Researcher: The target is a bacterial nucleotidyl transferase of the AbiEii/AbiGii toxin family.

Target sequence: MATVKLEAVLIGNAAAALQGAPVTTVDFDFLFRKTPRNMVKLKALAKTLRAMVLRPYYPASDLYRLVREDDGLQVDFMGTIHGVRSFAGLRDRSSTVDVGGATVRVASLIDVVRSKRAARRPRDLAVLDLLEKSLAKASRSKN

Starting minibinder: NNDLIILRFMLLKIIAMALELFFDDDDDDDDDDDVKKKKEEIEKSLKIYRALARKLIRRRRRDDEDDDDQ

Predicted starting complex, target first:
Amino acid sequence: MATVKLEAVLIGNAAAALQGAPVTTVDFDFLFRKTPRNMVKLKALAKTLRAMVLRPYYPASDLYRLVREDDGLQVDFMGTIHGVRSFAGLRDRSSTVDVGGATVRVASLIDVVRSKRAARRPRDLAVLDLLEKSLAKASRSKN
Amino acid sequence: NNDLIILRFMLLKIIAMALELFFDDDDDDDDDDDVKKKKEEIEKSLKIYRALARKLIRRRRRDDEDDDDQ
Repeated sequence: MATVKLEAVLIGNAAAALQGAPVTTVDFDFLFRKTPRNMVKLKALAKTLRAMVLRPYYPASDLYRLVREDDGLQVDFMGTIHGVRSFAGLRDRSSTVDVGGATVRVASLIDVVRSKRAARRPRDLAVLDLLEKSLAKASRSKN
Repeated sequence: NNDLIILRFMLLKIIAMALELFFDDDDDDDDDDDVKKKKEEIEKSLKIYRALARKLIRRRRRDDEDDDDQ
């Protein structure tokens, strides 16, 4: 795998959109393997972005929210995700996407659906029918 | 609408470049000049992102405050 060296994967509605689902979002959520080394990396990344690191749900959640007040930049990094057992499995099923010369790993639509179904939040349930239709279409060839 | 699409693309590109810089397993292959160049690209992109984002925030704030401004 040419891109196994990235230890963060785009998840959520942004990942679904990049996998072809007709959803829109302003939010970017990444799953990462939460290790002491990766926490150092996350803090260095936040410093380079000149973003503050918030823990809005501490200690109940592994969510780290990077924010910039004056331009509204916000990116969430999550150490765990509902409905998926391991980072390595989610990464193995993910694909890479070129974004203006840079590369990002994007969760499979299957894993996005699994996560939303397991989380059972009203806003996640609202898009599940659309995502499941997109998943069925992607898994079945029209030809 | 266009500005929002451009903002989202720019943000994703910025995050992708930052992930390549910090979350790449293959750090030993990067030299100091490549790291500096990538950091400079990120900072340039952040400056453009900030300018567009602040323009969009300023428009929304004016729309919300028109009744309360003298």

Modeller: The structures are all computed, and every verdict on binding comes from a prediction of the interface, not a measurement.

Researcher: What does L12V do? The binder's L12, in its first helix, rests against target F28 and V99.

Modeller: That variant ranks far lower, so the start remains the working design. No reliable binding pose emerges. Valine is shorter and less suited to a helix, so leucine's reach into this hydrophobic patch probably matters.

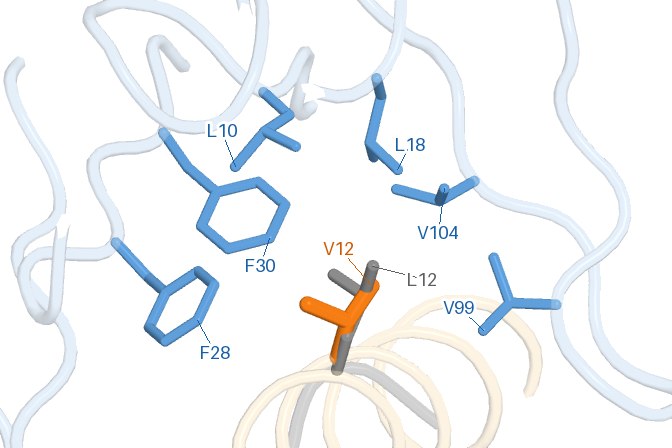
Binder change L12V near target F28, F30 and V99, with the old side chain gray, the new one orange and target residues blue. Throughout, dashed lines are the polar contacts of just the one model drawn; the text counts only contacts that most of the models share.

Researcher: And A18F, further along that helix, where alanine touches target L45?

Modeller: It ranks lower and is dropped. The ring reaches target A44 as well as L45, but the binder moves, and its L19 loses target L45 and F77. There seems to be too little room for a ring.

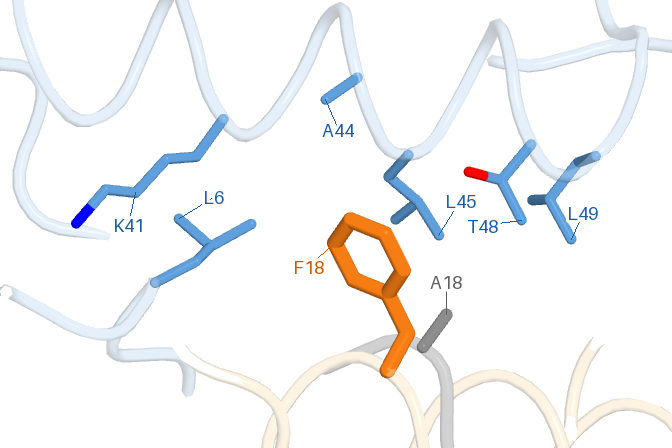
Binder change A18F beside target A44 and L45.

Researcher: How about L11K with I42V? Binder L11 lies against target F28 and L73, and I42, in the second helix, against target T48.

Modeller: The ranking is about level, and neither is kept. Lysine retains leucine's partners, probably through its long carbon stem, and hydrogen-bonds to the backbone of target V26. Valine only grazes target T48.

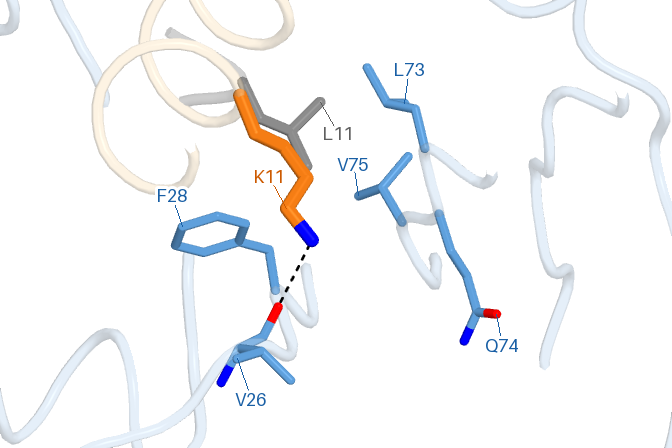
Binder change L11K among target V26, F28 and L73.

Researcher: Next, L19I with F23D. Binder L19 contacts target A8, F30, L45 and F77. F23, in the following loop, meets target E7, F32, N38, K41, L42 and L45.

Modeller: This one ranks higher and becomes the working design. Isoleucine keeps target A8, F30 and F77. Binder D23 touches target K5 and hydrogen-bonds to the backbone of L6 and E7, while its own backbone bonds to target L6 and K41. Those bonds may fix the loop better than the ring did, though the credit can't be divided between the changes.

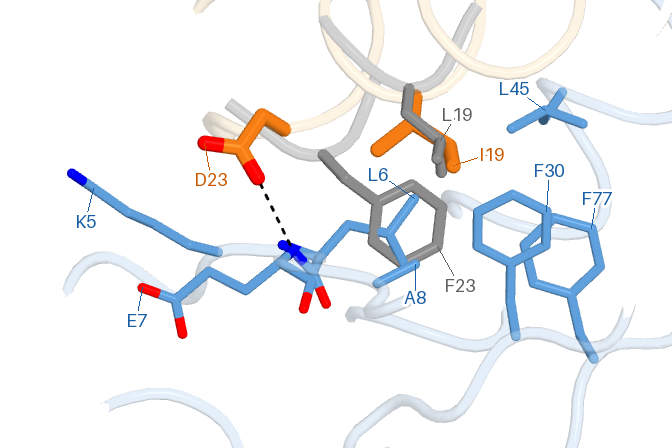
Binder changes L19I and F23D, with target K5, L6, E7, A8, F30 and F77.

Researcher: What about I42T, at the binder isoleucine that meets target T48?

Modeller: It ranks far lower and is discarded. Threonine hardly reaches T48, binder I19 loses target A8, and binder D23 loses hydrogen bonds to target L6 and E7. Similarly sized valine was tolerated alongside L11K, so polarity is the likelier problem, perhaps by unsettling the binder's helices.

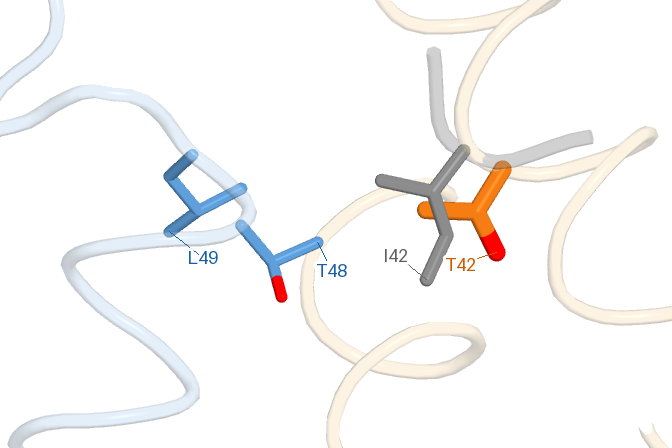
Binder change I42T near target T48 and L49.

Researcher: Take L11N with K13E. Binder L11 touches target F28 and L73, while K13 lies against target G100 and hydrogen-bonds to its backbone.

Modeller: The pair ranks lower, so both are left behind. Asparagine keeps target F28 and bonds to the backbone of Q74, but loses L73. Glutamate trades target G100 for a backbone bond to G101. The new bonds may not repay the lost packing, and either change could be responsible.

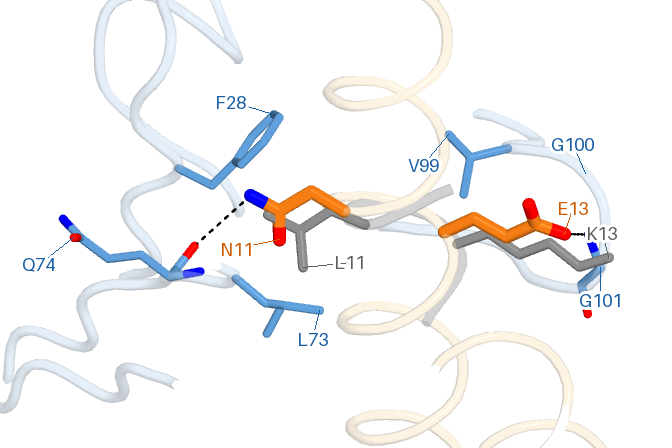
Binder changes L11N and K13E near target F28, L73, Q74, G100 and G101.

Researcher: And K13Y with E20T? Binder K13 has that bond to target G100, and E20 touches target A102 and hydrogen-bonds to T103.

Modeller: Together they rank lower and aren't adopted. Tyrosine spreads over target V99, G100 and A102 but lacks lysine's hydrogen bond, and threonine scarcely reaches target T103. Losing polar anchors along this edge may be the cost, though neither change is isolated.

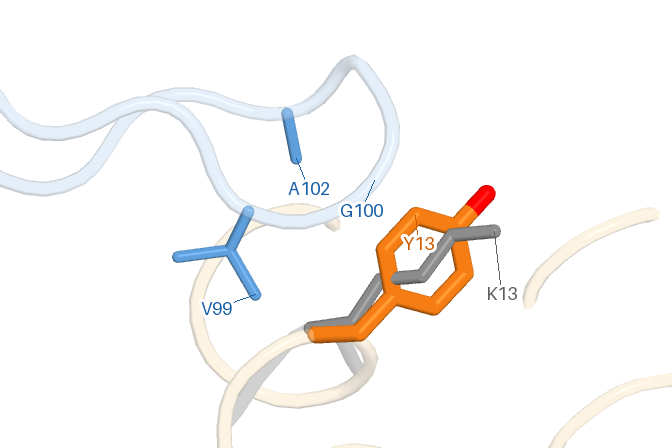
Binder change K13Y beside target V99, G100 and A102.

Researcher: What of D24A with D25L in the binder's loop? D24 brushes target T3, V4, K5 and K41, and D25 forms salt bridges with target R37 and K41.

Modeller: The rank hardly moves, and the working design stands. Alanine has no lasting contact, and leucine just skims target K41. Binder D23 gains a salt bridge to target R105, which may compensate, or the exposed original bridges may be worth little.

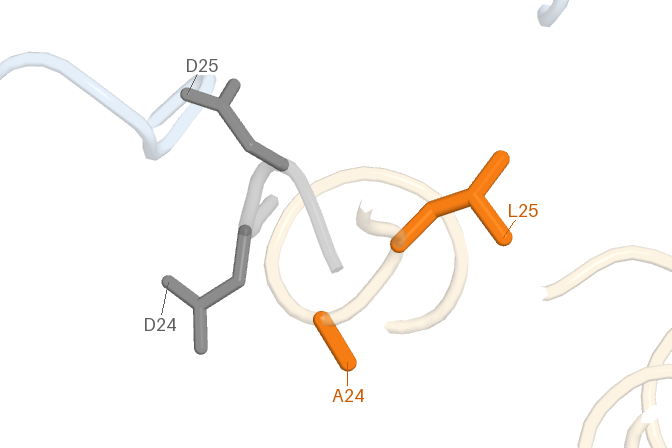
Binder changes D24A and D25L, with the old binder laid onto the new pose and no target residue close enough to draw.

Researcher: Does I57K matter? That isoleucine, late in the binder's second helix, leans on target D71.

Modeller: It ranks about the same and isn't kept. Lysine finds no stable partner, despite the nearby acid. This peripheral contact appears dispensable.

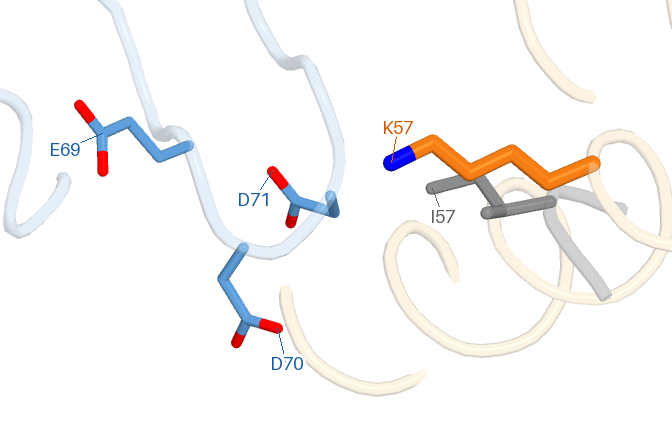
Binder change I57K near target E69, D70 and D71.

Researcher: Then R8F, early in the binder's first helix. Arginine lies along target V26 and F28 and hydrogen-bonds to the V26 backbone.

Modeller: Phenylalanine ranks lower, so arginine stays. The ring touches target A14, L18 and F28 but can't make that bond. Binder F9 also loses target V99, and binder I19 loses target F77, suggesting that the ring disturbs the helix's seating.

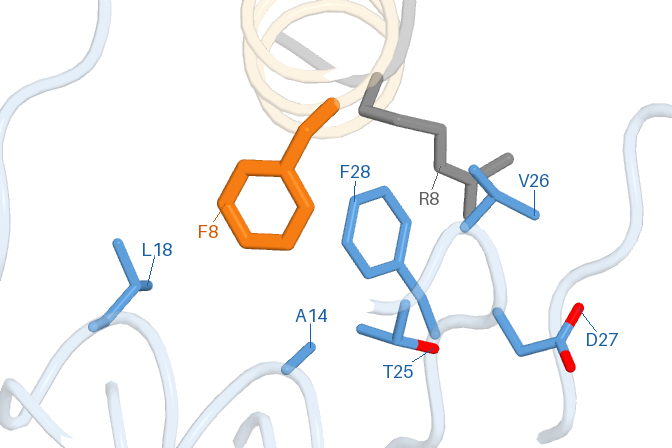
Binder change R8F among target A14, L18, V26 and F28.

Researcher: What happens with D28P? This binder loop aspartate has no consistent contact with the target.

Modeller: The variant ranks higher and is the new working design. Proline makes no lasting contact either, but binder D26 now settles against target V40 and K41, while binder D25 gives up its salt bridges. Proline restricts the backbone, so it may favor a loop shape that fits better.

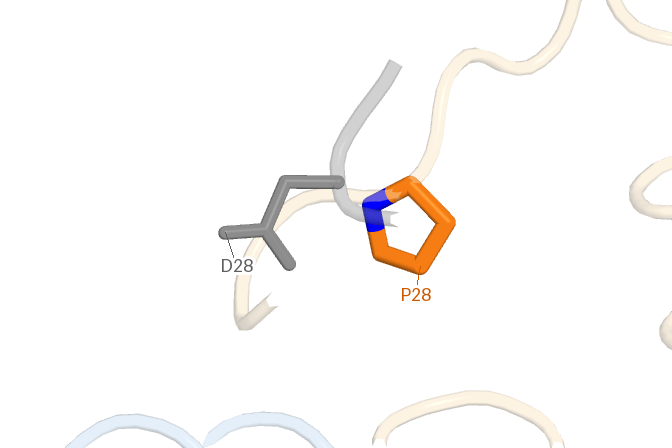
Binder change D28P, with no target residue close enough to draw.

Researcher: Consider K13R with R50K. Binder K13 now touches target V99 and G100. Binder R50, in the second helix, meets target D70 and D71, with a salt bridge to D70.

Modeller: They rank about even with the working design, which is unchanged. Arginine keeps target V99 and G100 and adds a bond to the G100 backbone. Lysine preserves the salt bridge. Both retain a long, positive side chain, which plausibly explains the tie.

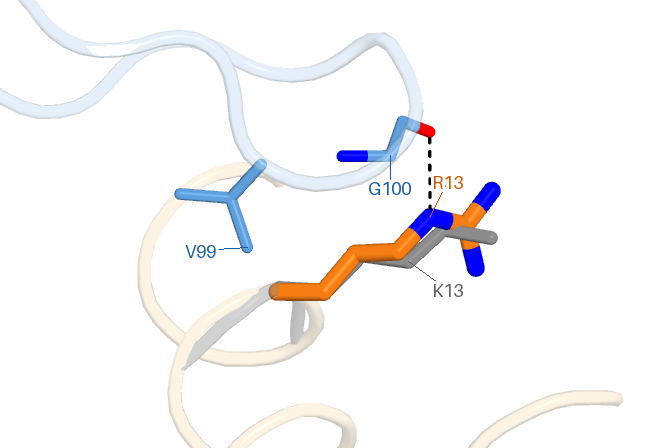
Binder change K13R beside target V99 and G100.

Researcher: And K13R with V35K? Binder K13 rests on target V99 and G100, while V35, in the second helix, has no regular target partner.

Modeller: That combination ranks lower and is set aside. Arginine bonds to target G100 as before and binder K35 stays clear of the target, yet binder I19 loses target A8, F30 and F77. Since K13R was tolerated with R50K, suspicion falls on V35K, though its own contacts offer no explanation.

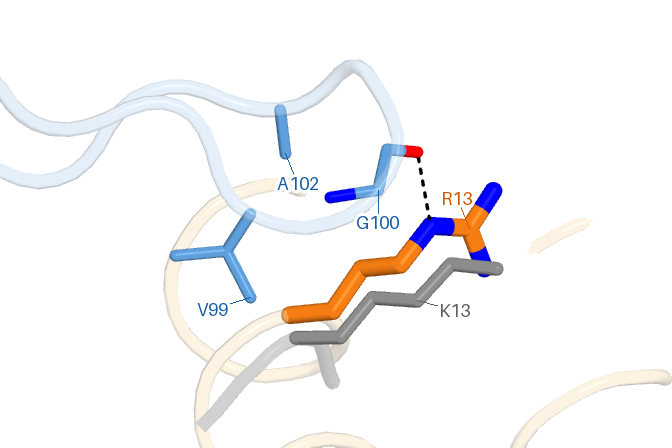
Binder change K13R near target V99, G100 and A102.

Researcher: How does F22T with L46I fare? Binder F22, ending the first helix, covers target A44, L45 and T48. Binder L46, in the second, touches target L49.

Modeller: Far lower in rank, and neither carries forward. Threonine meets target L6, K41 and L45, bonding to the L6 backbone, but leaves A44 and T48. Isoleucine loses target L49 and only brushes R68. Binder I19 also loses target A8 and F77. Reduced hydrophobic cover of the target helix is a likely cause, with either change potentially to blame.

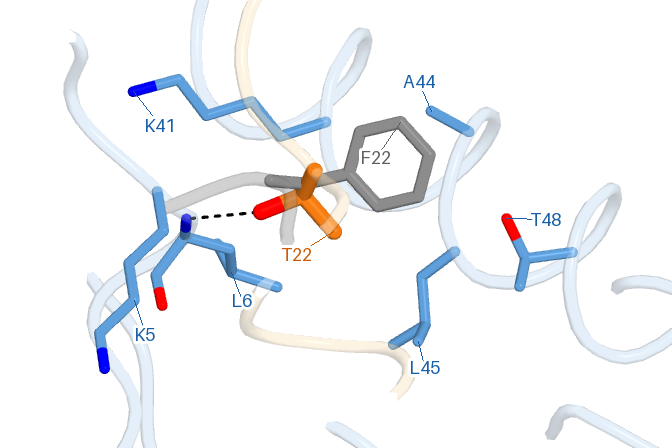
Binder change F22T among target L6, K41, A44, L45 and T48.

Researcher: What about D26P with R50Q? Binder D26 sits against target V40 and K41, and binder R50 touches target D71 and bridges to D70.

Modeller: There's no real difference in rank, so the working design holds. Proline keeps the same neighbors, and glutamine still touches target D71 while hydrogen-bonding to D70. Neither position seems to require its charge.

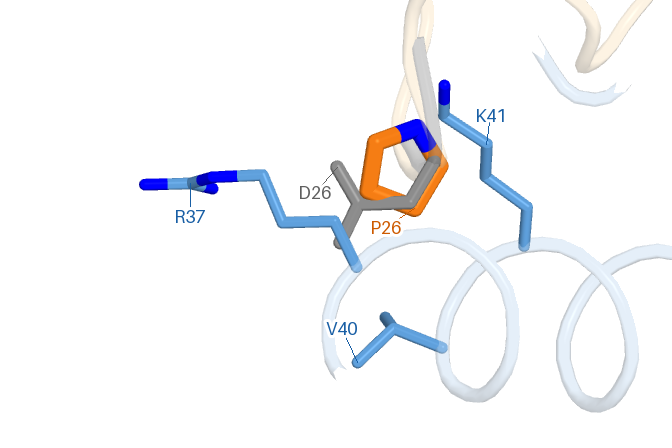
Binder change D26P near target R37, V40 and K41.

Researcher: And I19F? The binder's isoleucine nestles among target A8, F30 and F77.

Modeller: It ranks far lower, and isoleucine remains. The ring adds target L6 and L45, but binder A18 loses target L45, binder F22 loses T48, and binder E20 loses a hydrogen bond to T103. The pocket accommodates leucine or isoleucine, whereas a ring probably pries neighboring contacts apart.

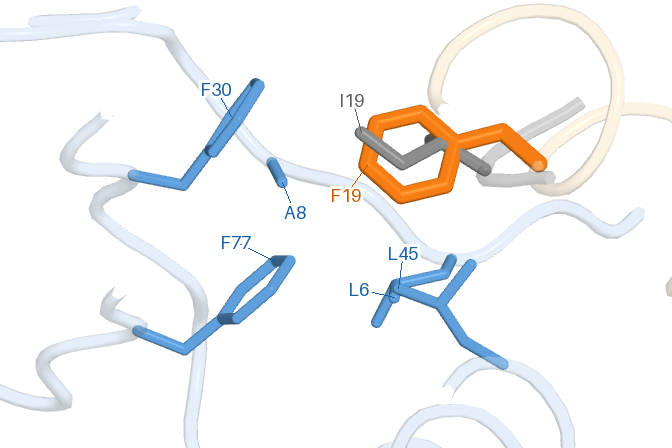
Binder change I19F among target L6, A8, F30, L45 and F77.

Researcher: What does E43M do? This glutamate in the binder's second helix forms a salt bridge with the target's R50.

Modeller: The ranking is essentially unchanged, and it isn't kept. Methionine touches target T48 instead, apparently an even trade for the salt bridge.

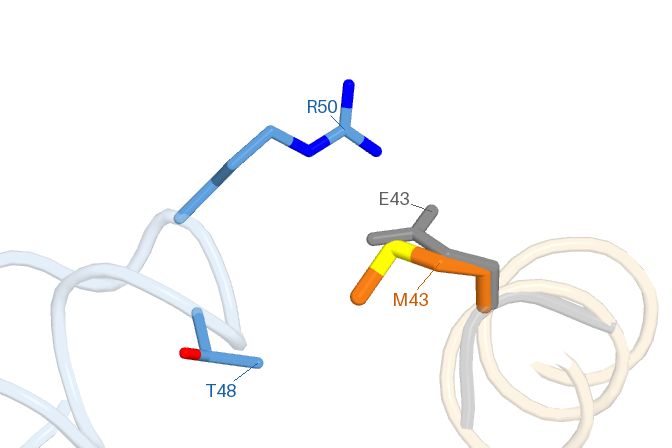
Binder change E43M near target T48 and R50.

Researcher: Which design comes out best overall?

Modeller: The one carrying L19I, F23D and D28P. It ranks far higher than the start, with a confidently predicted interface.

Final sequence: NNDLIILRFMLLKIIAMAIELFDDDDDPDDDDDDVKKKKEEIEKSLKIYRALARKLIRRRRRDDEDDDDQ

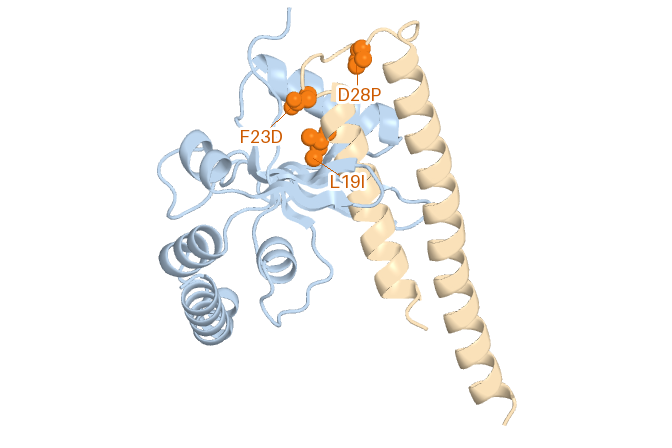
The final complex, with the target pale blue, the binder pale orange and side chains that differ from the start as orange spheres.

Researcher: So what does this target want from a binder?

Modeller: The predictions favor a helix with closely fitted hydrophobic side chains. That means leucine at binder position 12 against target F28 and V99, small alanine at 18 against L45, and an aliphatic residue such as isoleucine at 19 among A8, F30 and F77. Binder I15 also contacts target F30 and V75, though no variant tests it. Position 42 favors a nonpolar residue beside target T48. Binder F22 and L46 look worth keeping against the target helix, on the evidence of a joint change.

Around that core, the predictions favor arginine at binder position 8 and, less certainly, long side chains at 11, lysine or arginine at 13, and glutamate at 20 reaching target T103. In the loop they favor proline at 28 and, paired with I19, aspartate at 23 bonding to the backbone of target L6 and E7. Binder positions 24 to 26, 43, 50 and 57 appear more forgiving.

The changes to avoid are valine at 12, threonine at 42, and phenylalanine at 8, 18 or 19. In these models, a side chain that reaches more of the target can still lower predicted binding when its neighbors lose their fit.